Student: The target is the molybdopterin synthase sulfur carrier subunit from an Acidobacteriota bacterium.

Target sequence: MKVTMRYFARVAELTGCQDQQLELAPGTTAGQALAEVARRHPALGATGFSPLLAVNREHAAASRVLADGDEVAIFPPVSGG

Starting minibinder: SLSWEEKFKIFLEKLKERIKNLSEEDKEKIISAFEEILESAEKTGDKNSALEILKYLAGSPKLKKEGGEKIVLDFLNAFFQ

Computed backbone of the complex, before any changes:
């Protein structure tokens, strides 16, 4: 299953890119995709923040099950400013 | 002129009416996401990050189908002026 990650604001700074393709096991949730991104990008994983997630431009819980071709956006927590 | 809080309430009423045909779950997700992000932008002063996030979410298929995108973008232009 392939999904497109989108990174905004400080998340983009910490990953070093604005987007990224991930190949994930079928049944992967948005929260599990975030965990994979944090593992691939240690600077992001080290922050300890709880980011805002969106799937196909809609706010989504970490439990949201992803489908092939989904776009998953990660935003920094806006209350952290 | 109207206070920020009054402008925000008017915006939420307009948005709720525009998307009234969506499921209660979808309406709640959309409204709460906009509330959380806008409240954080006011408290932190980090308006540019909030604008980027809100413009991205305004482009959701559900908002576009219902005509909600224009209401969101018009408010964001007024709020972030």
């Amino acid at each position: 299953m392939k999904v497109t990650m989108r990174y905004f604001a400080r998340v983009a700074e910490l990953t070093g890119c604005q987007d990224q393709q991930l190949e994930l096991a079928p049944g992967t949730t948005a929260g599990q995709a975030l965990a994979e991104v944090a593992r691939r990008h240690p600077a992001l994983g080290a922050t300890g923040f709880s980011p805002l997630l969106a799937v196909n431009r809609e706010h989504a819980a970490a439990s949201r099950v992803l489908a092939d071709g989904d776009e998953v956006a990660i935003f920094p927590p806006v209350s952290g400013g | 002129s109207l206070s920020w809080e009054e402008k925000f309430k008017i915006f939420l009423e307009k948005l709720k009416e525009r998307i009234k045909n969506l499921s209660e779950e979808d309406k709640e997700k959309i409204i709460s996401a906009f509330e959380e992000i806008l409240e954080s932008a006011e408290k932190t002063g980090d308006k540019n990050s909030a604008l980027e996030i809100l413009k991205y979410l305004a482009g959701s298929p559900k908002l576009k189908k219902e005509g909600g995108e224009k209401i969101v973008l018009d408010f964001l232009n007024a709020f972030f002026q």

Tutor: All structures and outcomes here are computed predictions, with no experimental check.

Student: What does Glu52→Asn/Tyr56→Glu/Leu57→Asp do in the binder's third helix?

Tutor: It is expected to reduce affinity greatly, and no reliable pose emerges. In the starting design, the baseline for now, Glu52 rests against target Phe8. Tyr56 lies against target Phe8, Arg57, Glu71, Ala73 and Phe75, hydrogen bonding to Glu71 and, through a backbone contact, to Arg57. Acids at 56 and 57 probably suit this partly aromatic surface poorly.

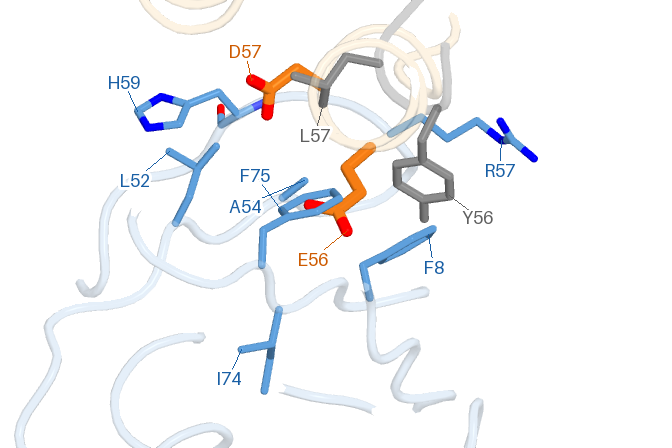
Tyr56→Glu/Leu57→Asp overlaid on the baseline pose near target Phe8, Arg57 and Phe75, with old side chains gray, new ones orange and target residues blue. The close-ups each come from a single predicted structure, whose polar contacts are dashed; the description keeps to bonds found in a majority of the models.

Student: What about Ser40→Thr/Glu52→Arg/Lys62→Glu?

Tutor: The predicted effect is negative, and the binder's placement becomes uncertain. In the baseline, Ser40 in the second helix touches target Val78, while Lys62 in the fourth forms a salt bridge with target Glu58. Glutamate at 62 would turn that attraction into repulsion, though the other replacements may also contribute.

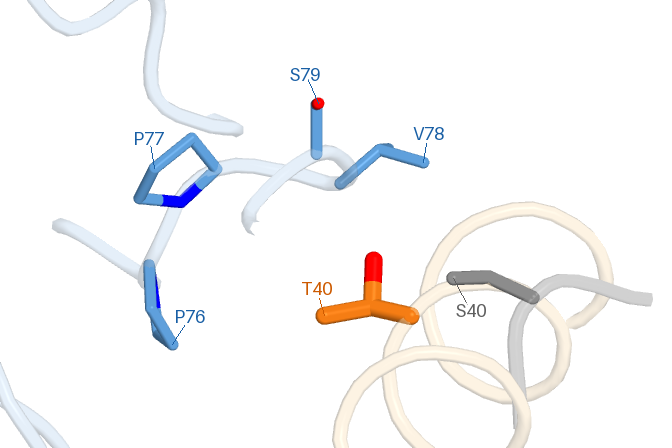
Ser40→Thr beside target Pro76, Pro77, Val78 and Ser79.

Student: How does Glu52→Gln/Leu57→His/Ser60→Leu fare?

Tutor: It is predicted to diminish binding, again without a dependable pose. Binder Leu57 only grazes the target around Ala54 and His59, and Ser60, in the loop after the third helix, sits against target Arg57. Leucine may be too bulky for that loop position, but its effect cannot be separated from the others.

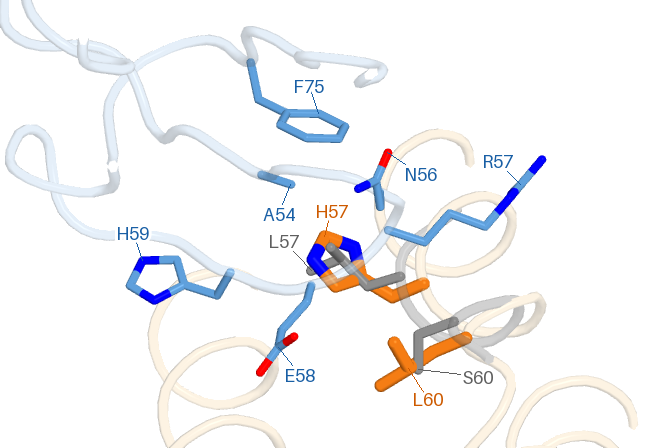
Leu57→His/Ser60→Leu near target Ala54, Arg57, Glu58 and His59.

Student: And Tyr56→Gly/Ser60→Tyr/Lys62→Arg?

Tutor: A large loss of affinity is expected, with no trustworthy arrangement of the complex. Glycine removes the ring and hydroxyl at the binder's most widely connected position, and it tends to weaken helices. A tyrosine at 60 evidently does not make up for the combined changes.

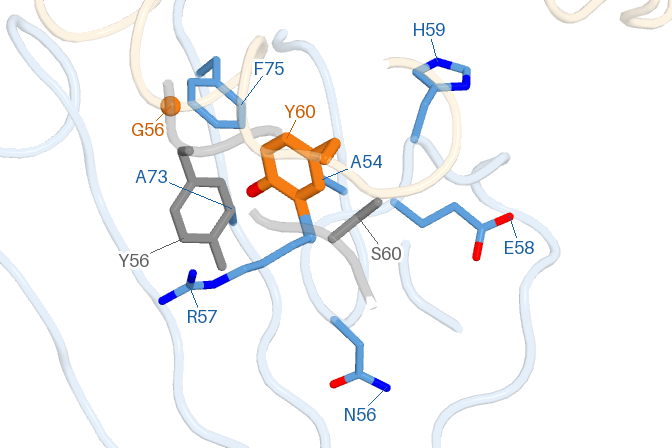
Tyr56→Gly/Ser60→Tyr near target Arg57, Glu58, Ala73 and Phe75.

Student: What happens with Lys29→Ser/Ser40→Gln/Ser49→Glu?

Tutor: Predicted binding is essentially unchanged, so the baseline stays. In the second helix, Ser29 hydrogen bonds to target His59, which lysine only brushed, and Gln40 reaches target Ser79 as well as Val78. Glu49, in the third helix, makes firmer contact with target Ala9. Added contacts do not always add up to a gain.

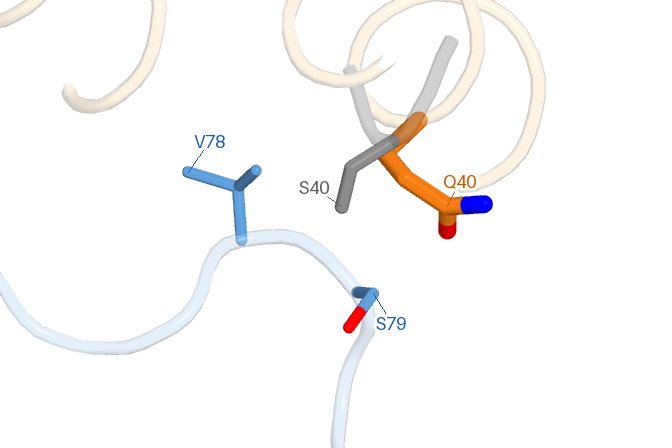
Ser40→Gln beside target Val78 and Ser79.

Student: What about Lys29→Ser/Glu36→Lys/Ser40→Asn, all in the second helix?

Tutor: This candidate is expected to enhance affinity, and all three replacements enter the baseline. Ser29 again hydrogen bonds to target His59, now with a backbone hydrogen bond too. Where Glu36 skimmed target Val78, Lys36 lies against target Leu52, plausibly using the hydrocarbon part of its side chain. Position 40 shifts from target Val78 to Pro77. Since Ser29 also appeared in the neutral candidate, the gain may depend on its companions.

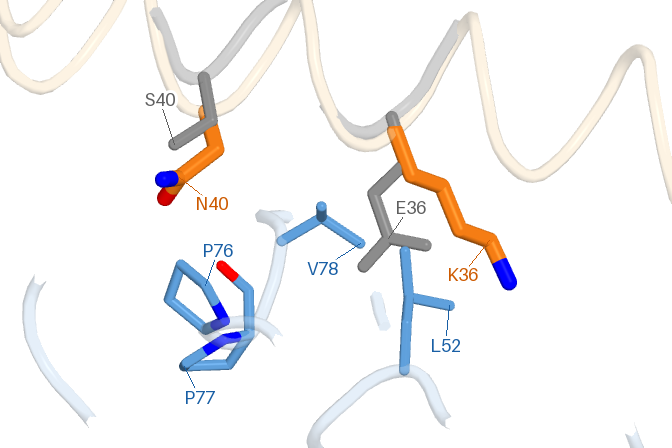
Ser40→Asn/Glu36→Lys near target Leu52, Pro77 and Val78, with the old binder overlaid on the new pose.

Student: From there, what does Asn40→Ala/Ile53→Arg/Lys62→Ile do?

Tutor: The predicted effect is strongly negative, leaving no convincing pose. Binder Ile53, in the third helix, nestles against target Phe8 and Phe75, where burying arginine's charge would probably be costly. The candidate also takes away the amide near target Pro77 and the positive charge beside target Glu58.

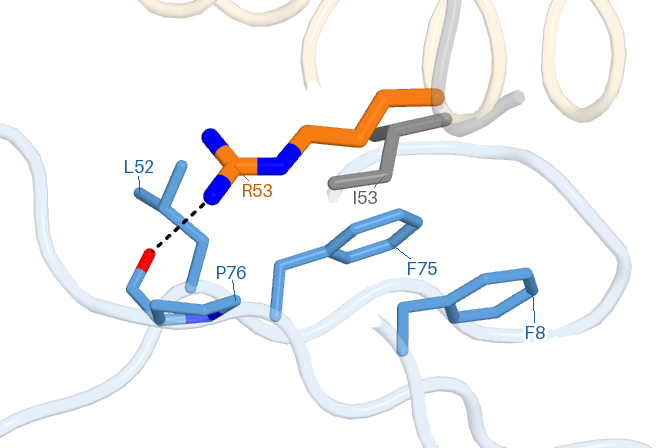
Ile53→Arg near target Phe8, Leu52, Phe75 and Pro76.

Student: And Lys43→Ile/Asp46→Ser/Leu57→Ile?

Tutor: That is predicted to diminish binding sharply. Positions 43, in the second helix, and 46, in the following loop, make no lasting target contact before or after. Binder Leu57 touches target Phe75 in this baseline, and isoleucine does too. Elsewhere, Asn40 gains target Val78, while Ser29 loses its backbone hydrogen bond with target His59. The helices may sit differently, but the contacts hardly explain so large a drop.

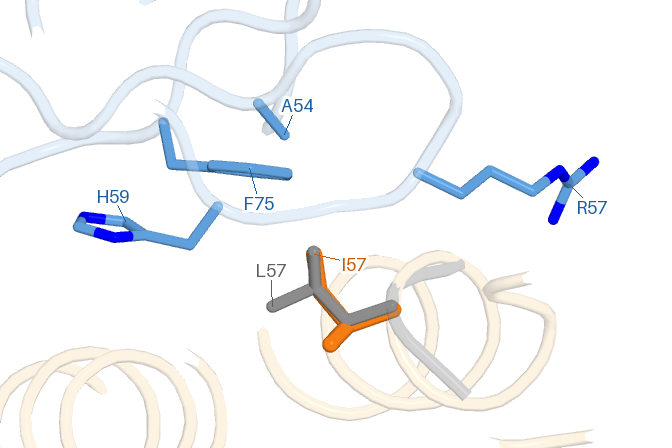
Leu57→Ile near target Ala54, Arg57, His59 and Phe75.

Student: What comes of Phe8→Lys/Asn48→Asp/Lys55→Asp in the binder?

Tutor: Affinity is expected to rise substantially, and this candidate becomes the baseline. The contacts do not explain why. Position 8 in the first helix and position 48 in the third have no stable contact with the target in either form. Asp55 only skirts target Arg57, as lysine did. Swapping a positive charge for a negative one near that arginine could help, as could effects on the binder's own fold, but neither idea is tested alone.

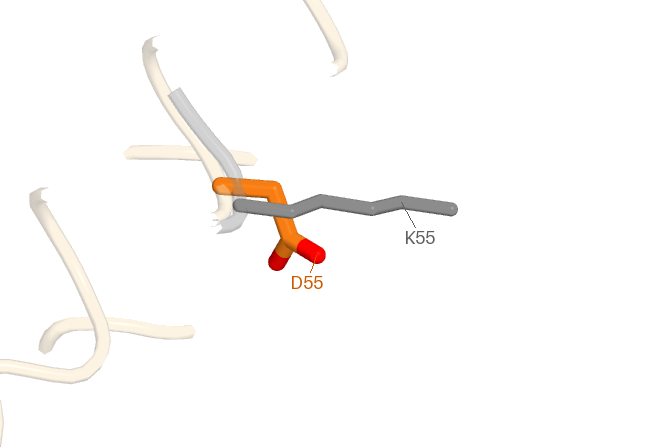
Lys55→Asp, with no target residue near enough to be drawn.

Student: How does Ala33→Asn/Tyr56→Lys/Ser60→Arg compare with that?

Tutor: It is predicted to weaken binding greatly, and the pose becomes unreliable. Binder Ala33, in the second helix, fits against target His59, where asparagine may be crowded. Lysine at 56 gives up the aromatic ring, and both it and Arg60 would bring positive charge toward target Arg57.

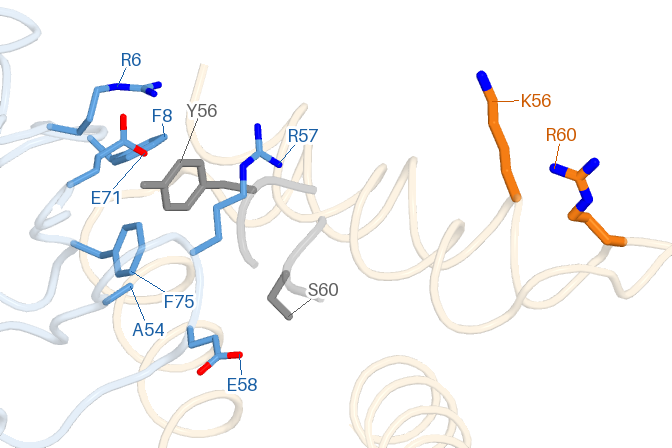
Tyr56→Lys/Ser60→Arg overlaid on the baseline pose near target Arg6, Phe8, Arg57, Glu58 and Glu71.

Student: What about Ser29→Ala/Asn40→Met/Lys62→Arg?

Tutor: The predicted effect is negative and large. Alanine lacks serine's hydroxyl, and the hydrogen bonds to target His59 disappear. Binder Ile37, in the second helix, also loses its contact with target Leu52. Met40 settles against target Pro76, which Asn40 only brushes in this baseline, and Arg62 forms a salt bridge with target Glu58. Those gains apparently cannot offset a loosened second helix.

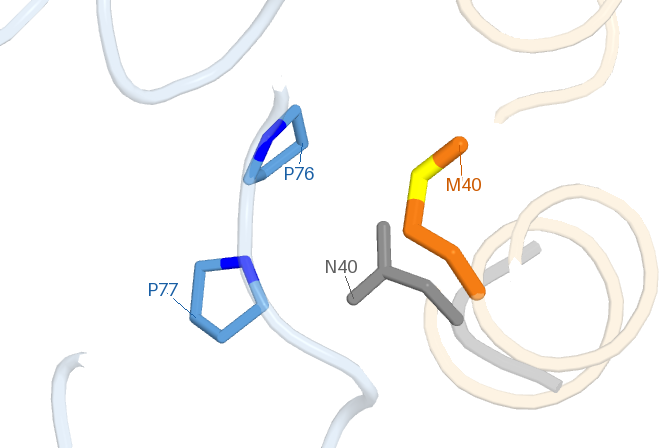
Asn40→Met beside target Pro76 and Pro77.

Student: And Ser29→Asn/Asn40→Leu/Ser60→Arg?

Tutor: Expect much lower affinity, with no well-defined pose. Asparagine can hydrogen bond, but its longer reach may not match serine's fit at target His59. Leu40 puts a nonpolar group near the target's prolines, and Arg60 again replaces a small residue lying against target Arg57 and Glu58. Any of these could be responsible.

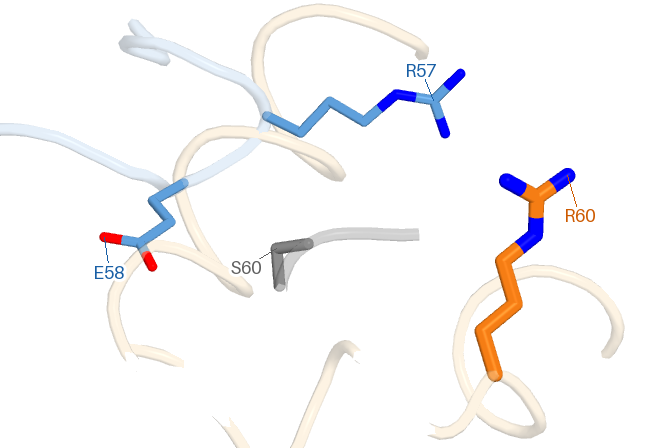
Ser60→Arg overlaid on the baseline pose beside target Arg57 and Glu58.

Student: What does Lys36→Trp/Ile53→His/Lys62→Arg do?

Tutor: It is expected to reduce affinity markedly. Trp36 keeps target Leu52 and adds Pro77, while His53 keeps target Phe75 but trades Phe8 for Leu52. Arg62 only grazes target Glu58. Binder Asn40 and Thr44 now meet target Val78, but Ser29 loses its hydrogen bonds to target His59, and Ile37 leaves target Leu52. This suggests the new rings push the second helix out of its earlier position.

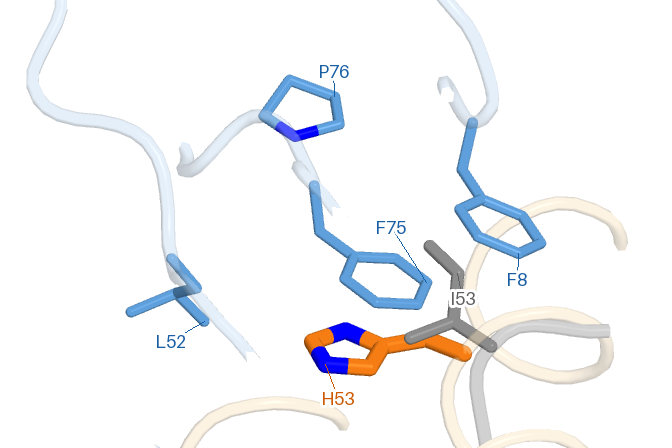
Ile53→His near target Phe8, Leu52, Phe75 and Pro76.

Student: How about Ile53→Leu/Leu63→Ile/Leu76→Met?

Tutor: The predicted effect is negative. Binder Leu53 touches target Phe8 and Phe75 just as isoleucine does, and positions 63 and 76, in the fourth and fifth helices, have no consistent target contact either way. The contacts leave the loss unexplained, though side-chain shape or the binder's internal packing may matter.

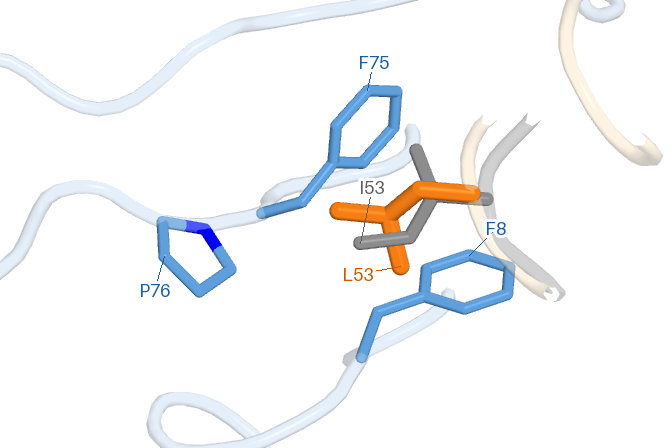
Ile53→Leu beside target Phe8, Phe75 and Pro76.

Student: And Glu52→Lys/Leu57→Ile/Pro61→Lys?

Tutor: This is predicted to diminish binding. Binder Lys52 makes only faint contact with target Phe8, where glutamate lay against it. Ile57 keeps target Phe75, and position 61, at the start of the fourth helix, loses its light touch on target Asn56. Ile57 has now appeared in two candidates predicted to be weaker, perhaps because its branching suits a helix less well, but never alone.

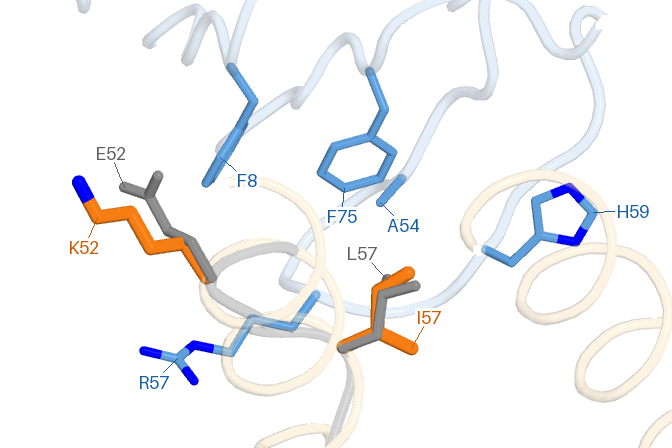
Leu57→Ile/Glu52→Lys near target Phe8, Arg57, His59 and Phe75.

Student: What about Ser29→Asp/Tyr56→Phe/Leu57→Glu?

Tutor: A steep fall in affinity is expected, and no credible pose is found. Phe56 keeps the ring but lacks the hydroxyl to hydrogen bond with target Glu71. Glu57 would place a charge against target Phe75, and Asp29 alters the partner of target His59. The hydroxyl's own worth therefore remains open.

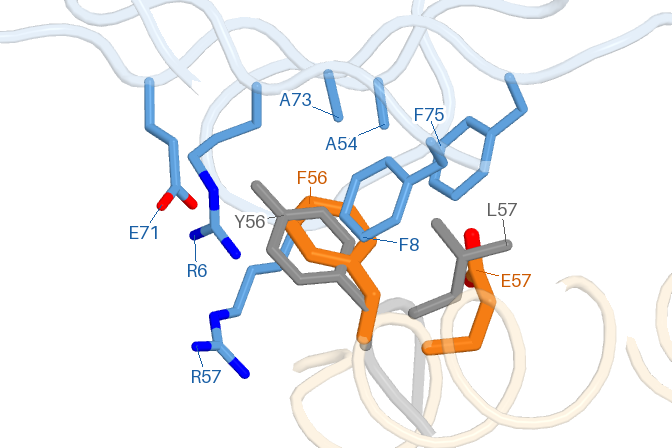
Tyr56→Phe/Leu57→Glu near target Phe8, Arg57, Glu71 and Phe75.

Student: Which design comes out best overall?

Tutor: The one combining Lys29→Ser/Glu36→Lys/Ser40→Asn with Phe8→Lys/Asn48→Asp/Lys55→Asp. It is predicted to bind far better than the start, with a confidently modelled interface.

Final sequence: SLSWEEKKKIFLEKLKERIKNLSEEDKESIISAFEKILENAEKTGDKDSALEILDYLAGSPKLKKEGGEKIVLDFLNAFFQ

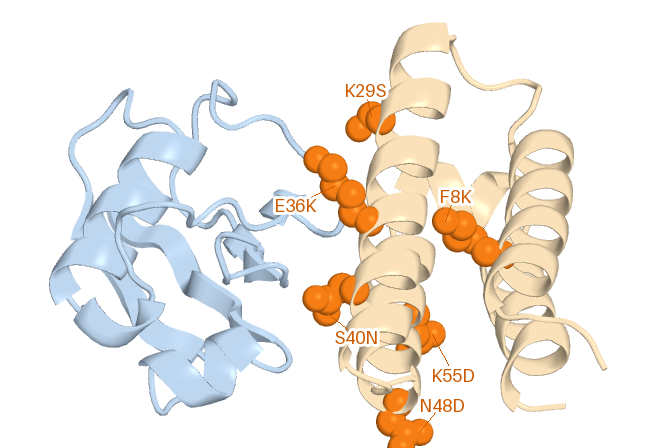
The whole final complex, with the target pale blue, the binder pale orange and side chains that differ from the start as orange spheres.

Student: So what does this target want from a binder?

Tutor: The predictions favor a third helix that covers target Phe8 and Phe75, using nonpolar Ile53 and Leu57, Glu52 alongside, and Tyr56, which also hydrogen bonds to target Arg57 and Glu71. On the second helix, they favor small residues at target His59, namely hydrogen-bonding Ser29 and compact Ala33, with the hydrocarbon of Lys36 and Ile37 against target Leu52. A small Ser60 and a positive Lys62 suit target Arg57 and Glu58. Binder Asn40, Lys8, Asp48 and Asp55 are worth keeping, although they make little or no contact.

The predictions argue against replacing Tyr56, putting charged or polar groups at 53 or 57, enlarging 60, or adding contacts at the expense of those with target His59 and Leu52. Because the replacements always come in groups, each preference at a single position is an inference.